# Minibinder substitutions at a peroxiredoxin site

A tryptophan in a loop marks this site on peroxiredoxin, where the target presents a mix of aromatic, small polar and charged side chains to the two helices of an 85-residue minibinder.

Target sequence: MADKLKVGDRSIDFALQDQNRKTFKLSAHLGKWVLLSFHPLAWTSVCAKQMRALEDSKRTFDSLNILAVGISVDSVPCKKAWAESLGIVNTSLLSDFWPHGGVAQIYGILREKEGFSERANILVDRSGSIAFVRVYDLKQLPDLNEVTDFLKSR

Starting binder: GLSKKEDKELSRKILKEDKALLKAFKKYANSQIKLYKKRLKAAKKSSDFKSKEDKKATVADHKLTIVQFKRQIKMMEGFVEFLKQ

Here is the predicted structure of the unmutated complex.
Amino acid sequence: MADKLKVGDRSIDFALQDQNRKTFKLSAHLGKWVLLSFHPLAWTSVCAKQMRALEDSKRTFDSLNILAVGISVDSVPCKKAWAESLGIVNTSLLSDFWPHGGVAQIYGILREKEGFSERANILVDRSGSIAFVRVYDLKQLPDLNEVTDFLKSR
Amino acid sequence: GLSKKEDKELSRKILKEDKALLKAFKKYANSQIKLYKKRLKAAKKSSDFKSKEDKKATVADHKLTIVQFKRQIKMMEGFVEFLKQ
């Protein structure tokens, strides 16, 4: 039984490749806010809108020192083709493919039966601690103002 | 909160969109599987590699790419079936 992630916990470090085979290691980004934006599967409608929203928010995120990444169990070649189809050029789409859903599992949001993650936004603060956790209904498109409003309230 | 009617309508819209995306993705993925099967055959026969290690890595990469697209199709099919529930 996976332990639930909660606000105040230390984030769990991991390394995944993005769609361009570049390694993202969470602990390398101390000093920035890191938004871990998990979704079920590439090439699905709500997930596509979720990832486009990250890309559309890039300028705002840069101004707030937020690095946003998408994460799902999809393979690197799948993520690359998908990013191209969505016109995503500034947002890393991380492949949690091997071991399958391993990062989603250690963050307690892998749907074991279905084999894909929950839809979730998890914000890691500049010191590496969990600052915000939201798990969404799979039909729900997250509103990124939740993240920016959270930062304004601090 | 959505009403029951609004929730059903949203579910129907998402299912319709994701069925269409699955169809489009299957076309794309099958074309990639075909391409990589050709690349795999060529790589196995090629003498143009800088080393045995580079050849092995390329062959392994192409095999993995084929498996990954096949698995992706199955996962998306499962996701569409999940949406029907």

All structures and binding changes here are computational predictions, with no measurement to confirm them. Each round alters the parent, the best binder so far, and is compared with it.

## Round 1: D18Y+F25A

In binder helix 1, Asp18 touches target Thr44 and hydrogen-bonds to the backbone and side chain of Ser45, while Phe25 rests on target Trp43 and Cys78. D18Y+F25A is predicted to be severely damaging. The variant cannot be placed reliably on the target, and neither substitution can be blamed individually.

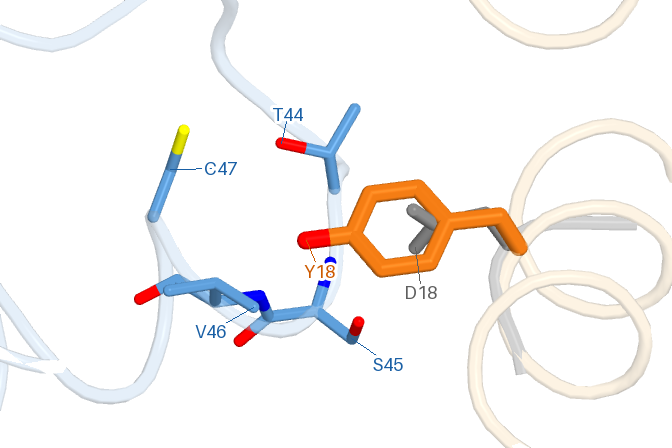
D18Y overlaid on the parent's pose near target Thr44, Ser45, Val46 and Cys47, with the old side chain gray, the new one orange and target residues blue. The close-ups each come from a single predicted structure, whose polar contacts are dashed; the text counts only contacts that most of the models share.

## Round 2: F82R

F82R replaces a helix 2 ring lying against target Arg111, Glu114, Phe116 and Leu138. The variant is expected to be a weaker binder. Arginine forms a salt bridge with Glu114 but sits near the positive Arg111, and the ion pair probably cannot repay the lost aromatic packing.

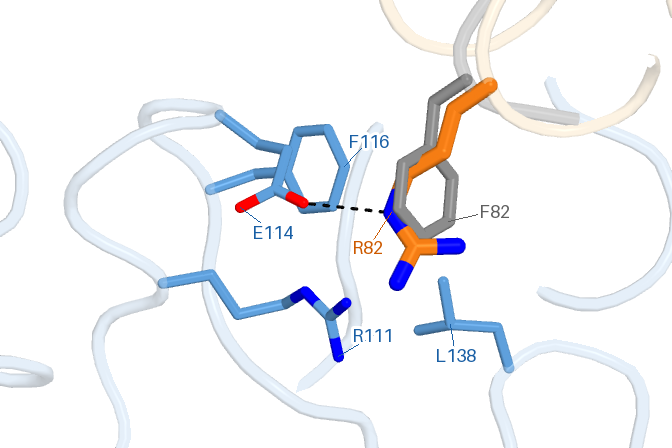
F82R with target Arg111, Glu114, Phe116 and Leu138.

## Round 3: E17L

Glu17 in binder helix 1 touches and hydrogen-bonds to target Ser45. E17L is predicted to be tolerated. Leucine keeps the contact without the hydrogen bond, suggesting that this bond adds little.

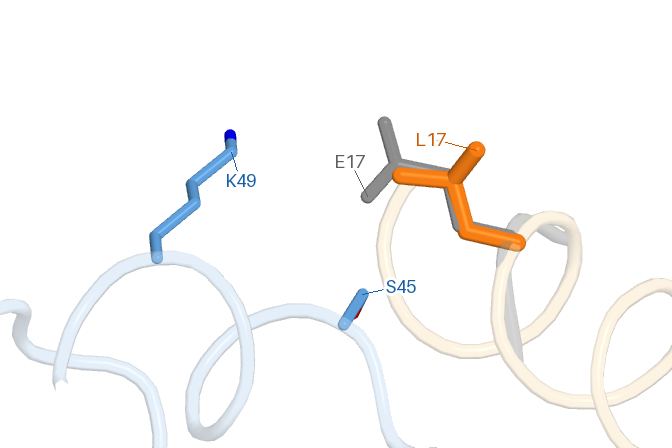
E17L beside target Ser45 and Lys49.

## Round 4: L21I

L21I moves the branch point of a helix 1 side chain resting on target Trp43, Thr44 and Ser45. Predicted affinity stays about level. Isoleucine reaches the same residues, so either shape seems to fit.

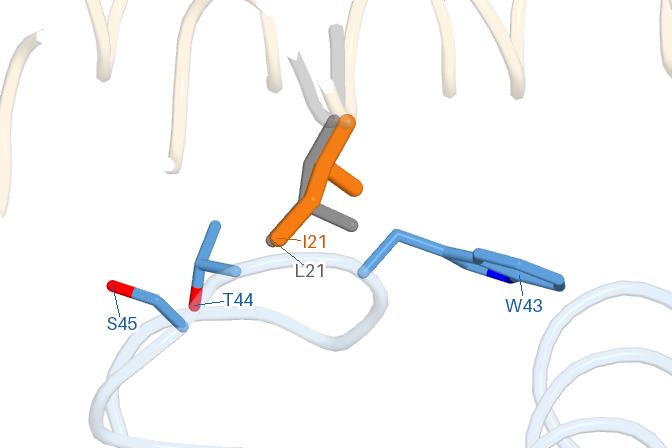
L21I against target Trp43, Thr44 and Ser45.

## Round 5: R71I

In binder helix 2, Arg71 lies against target Phe97 and His100, hydrogen-bonding to the latter. R71I is expected to enhance affinity, and this variant becomes the parent. Isoleucine keeps only the Phe97 contact. A compact hydrophobic group may suit that ring better than a long, charged one that is costly to immobilize.

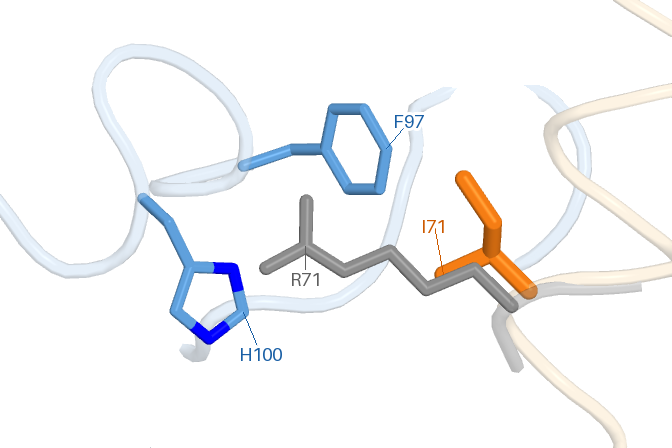
R71I near target Phe97 and His100.

## Round 6: A24K

A24K lengthens a helix 1 residue that has no lasting contact with the target. The substitution is predicted to be neutral and is not kept. Lysine finds no steady partner either, which may explain the result, although binder Phe79 loses contact with target Pro40.

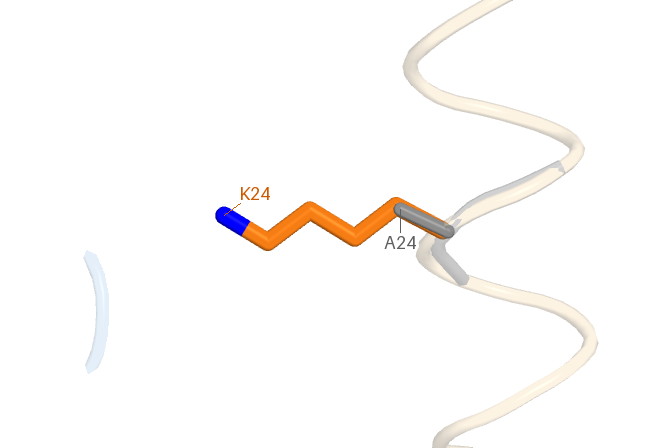
A24K, with no target residue close enough to draw.

## Round 7: F82D

F82D puts a short acid where the binder's ring meets target Arg111, Glu114, Phe116 and Leu138. It is expected to reduce affinity. Aspartate gives up that packing and sits near the negative Glu114, both plausible costs. Elsewhere, binder Glu17 gains a salt bridge to target Lys49, and binder Gln68 leaves target Pro77.

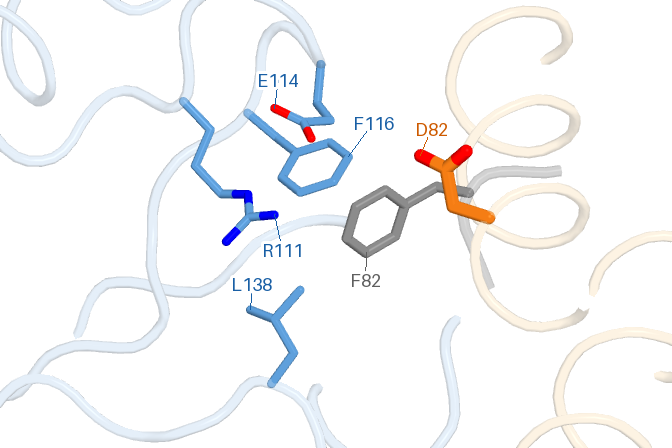
F82D among target Arg111, Glu114, Phe116 and Leu138.

## Round 8: F82Q

F82Q offers the same target patch a neutral amide in place of the ring. This variant is expected to be a much weaker binder. Glutamine hydrogen-bonds to target Arg111 and Glu114 but misses Phe116 and Leu138, and binder Asp61 loses its salt bridge to target Arg21. Lost hydrophobic packing is again the likely cause, though the contacts do not clearly explain the larger penalty.

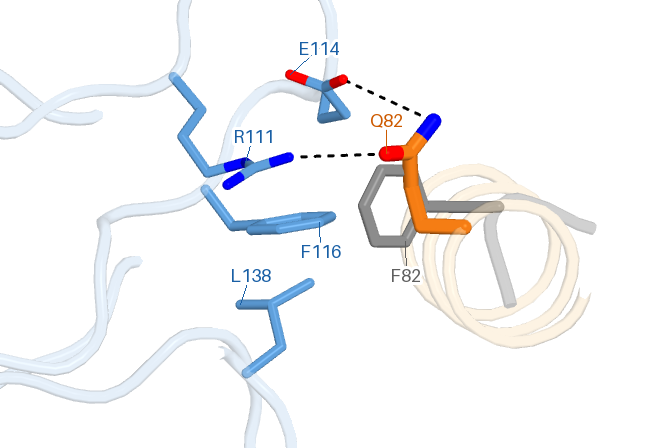
F82Q facing target Arg111, Glu114, Phe116 and Leu138.

## Round 9: A24K+Y28V

In binder helix 1, Ala24 has no steady partner and Tyr28 touches target Ala81. A24K+Y28V is predicted to be advantageous, and both substitutions are carried forward. Lys24 and Val28 each settle against target Trp43, while binder Phe69 gains target Cys78. Fuller coverage of the tryptophan may be the benefit. Since A24K alone appears neutral, Y28V probably matters, either by itself or in concert with the lysine.

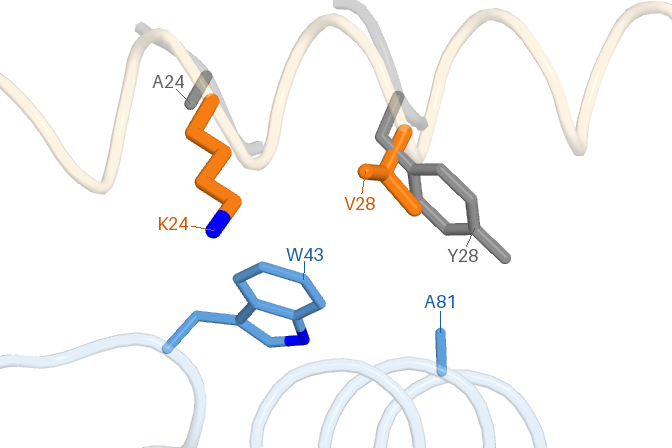
A24K+Y28V with target Trp43 and Ala81.

## Round 10: D18W

D18W replaces the binder aspartate that touches target Thr44 and hydrogen-bonds to Ser45. A sharp reduction in affinity is expected. Tryptophan still touches Thr44 but makes no bond to Ser45, and binder Ile14 and Lys24 part from target Val46 and Trp43, respectively. The bulky ring probably removes a polar anchor and unsettles helix 1.

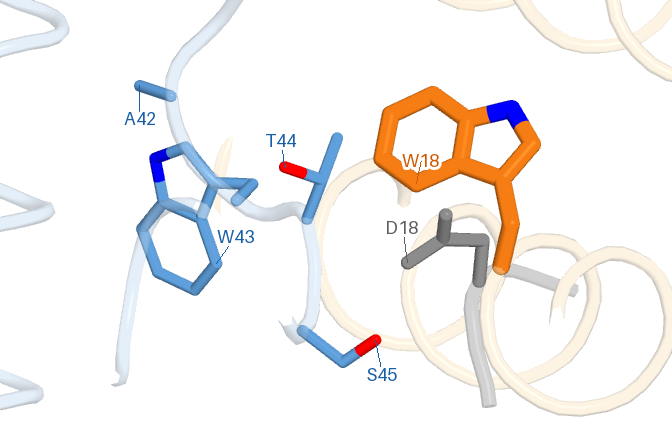
D18W beside target Ala42, Trp43, Thr44 and Ser45.

## Round 11: S11Y

Ser11 in binder helix 1 hydrogen-bonds to target Lys139. S11Y is predicted to be damaging. Tyrosine leans on the lysine without bonding to it, which suggests that a small polar partner serves better than added surface.

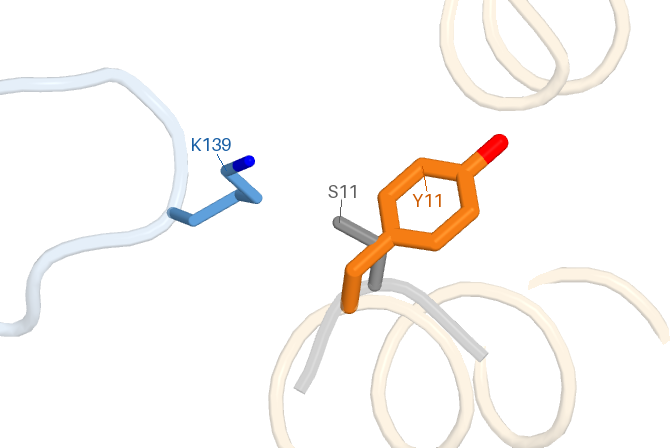
S11Y next to target Lys139.

## Round 12: Q72D

Gln72 in binder helix 2 hydrogen-bonds to target Asp74 and touches both it and Cys78. With Q72D, the design is expected to be a stronger binder and becomes the parent. Aspartate keeps the Cys78 contact and hydrogen-bonds to the backbone and side chain of target Ser75. These bonds apparently outweigh repulsion from nearby Asp74.

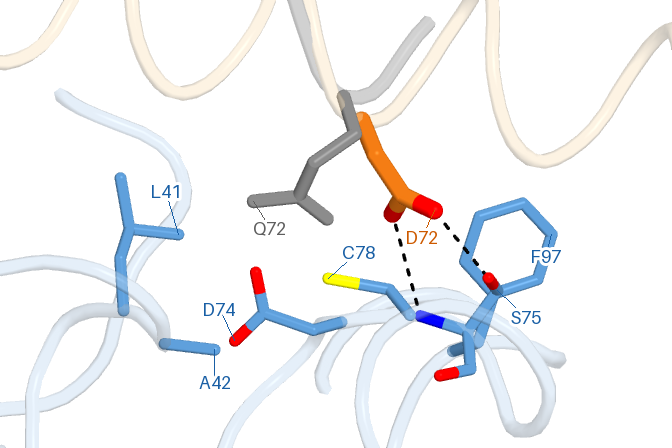
Q72D with target residues including Asp74, Ser75 and Cys78.

## Round 13: D72Y

D72Y exchanges that aspartate, bonded to target Ser75, for a large ring. The change is predicted to be highly damaging. Tyrosine touches target Leu41, Asp74 and Cys78 and hydrogen-bonds to Asp74 and the Ala42 backbone, but the Ser75 bonds disappear. Binder Ile71 also loses target Phe97, and binder Met75 loses target Leu41 and Val73, so the ring may crowd its neighbors off the surface.

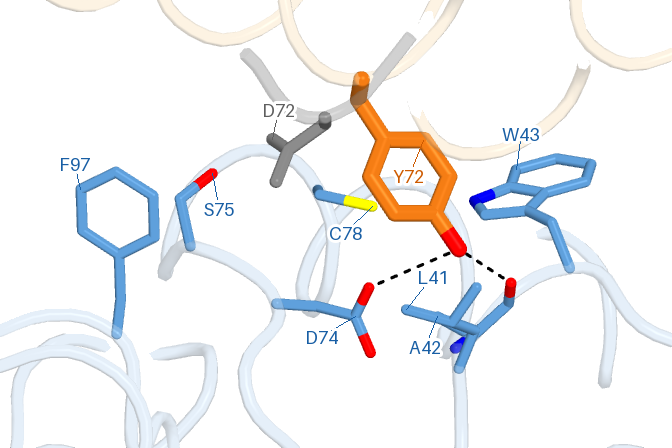
D72Y with target residues including Leu41, Ala42, Asp74 and Ser75.

## Round 14: Q68F

Gln68 in binder helix 2 lies across target Ser75, Pro77 and Phe97. Q68F is expected to leave affinity essentially unchanged. Phenylalanine covers the same residues, and its aromatic character seems to add little.

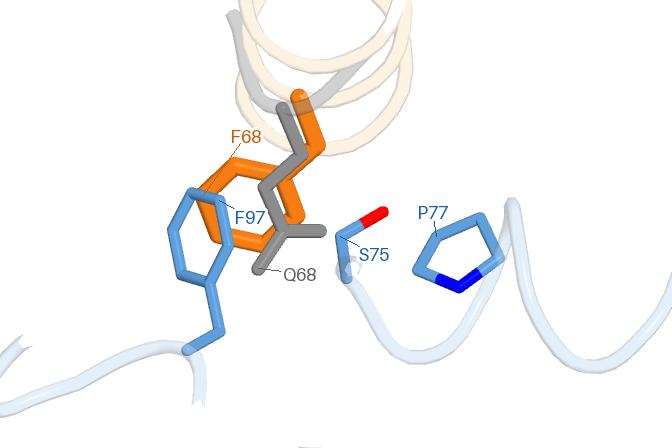
Q68F against target Ser75, Pro77 and Phe97.

## Round 15: M76S

M76S shortens a helix 2 side chain that reaches target Trp43 and Thr44. It is predicted to be tolerated. Serine only grazes target Leu41 and Ala42, but helix 1 may already cover the tryptophan well enough.

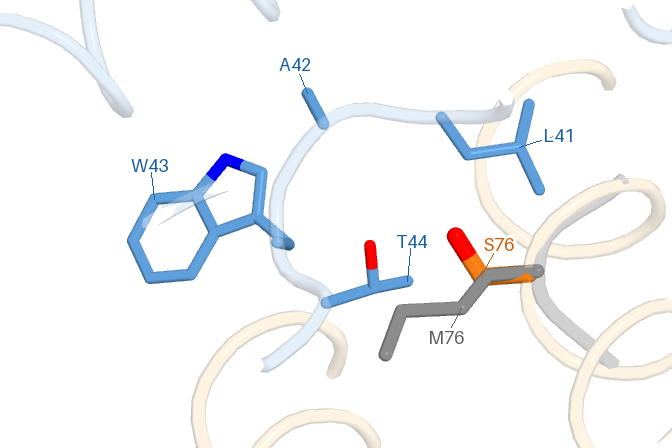
M76S near target Leu41, Ala42, Trp43 and Thr44.

## Round 16: F82W

In the current parent, Phe82 contacts target Glu114, Phe116 and Leu138. The F82W variant is expected to bind about equally well. Tryptophan preserves those contacts, supporting the idea that this patch favors an aromatic ring.

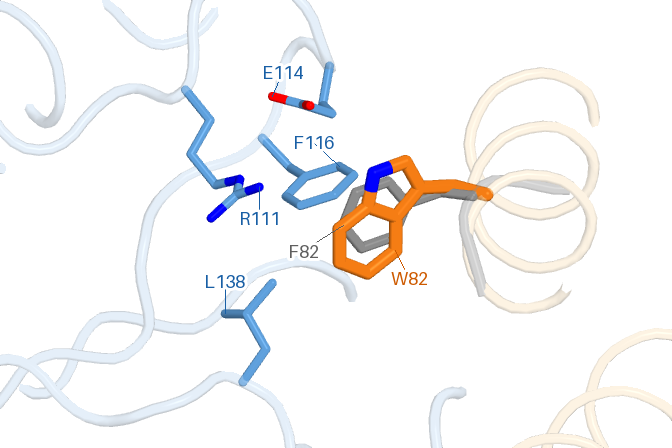
F82W amid target Arg111, Glu114, Phe116 and Leu138.

## Round 17: M75I+F79Y

In binder helix 2, Met75 touches target Leu41 and Val73, while Phe79 meets target Leu41, Thr44 and Phe116. M75I+F79Y is predicted to be tolerated, and the parent stands. Isoleucine retains only Leu41, whereas tyrosine keeps all the ring's partners, so the pair probably conserves enough packing.

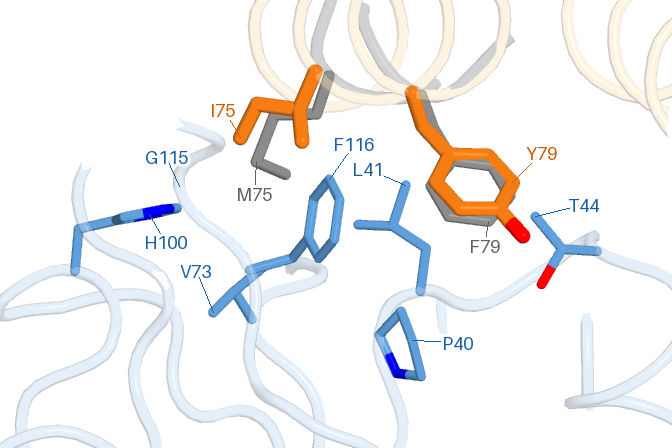
M75I+F79Y with target residues including Leu41, Thr44, Val73 and Phe116.

## Final design: A24K+Y28V+R71I+Q72D

The best design is the parent from round 12, which is expected to be a much stronger binder than the start and has a confidently modelled interface.

Final sequence: GLSKKEDKELSRKILKEDKALLKKFKKVANSQIKLYKKRLKAAKKSSDFKSKEDKKATVADHKLTIVQFKIDIKMMEGFVEFLKQ

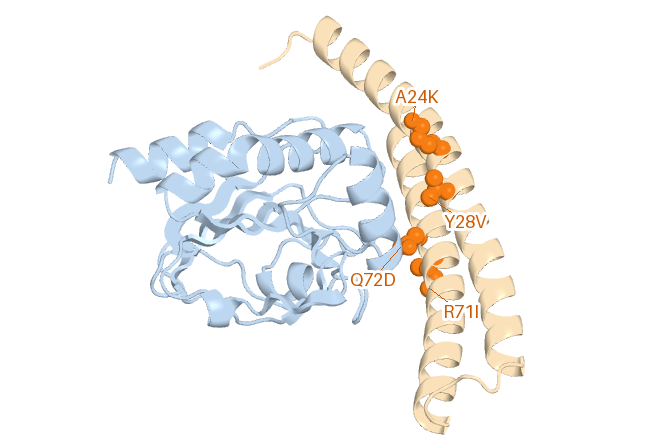
The final complex, with the target pale blue, the binder pale orange and side chains that differ from the start as orange spheres.

## What this target wants from a binder

The predictions favor short polar anchors: binder Asp18 at target Ser45, binder Asp72 at target Ser75, and binder Ser11 at target Lys139. Each aspartate engages both the backbone and the hydroxyl of its serine.

They also favor nonpolar packing around these anchors. Binder Leu21, Phe25, Val28 and the Lys24 side chain cover target Trp43. A compact hydrophobic residue at binder position 71 suits target Phe97, and an aromatic ring at position 82 suits target Phe116 and Leu138. Binder positions 17, 68 and 76 appear more permissive, while 21 and the 75/79 pair accept conservative changes.

The predictions argue against large rings at binder positions 11, 18 and 72, and against charged or amide side chains at 82, even where these make new hydrogen bonds or salt bridges.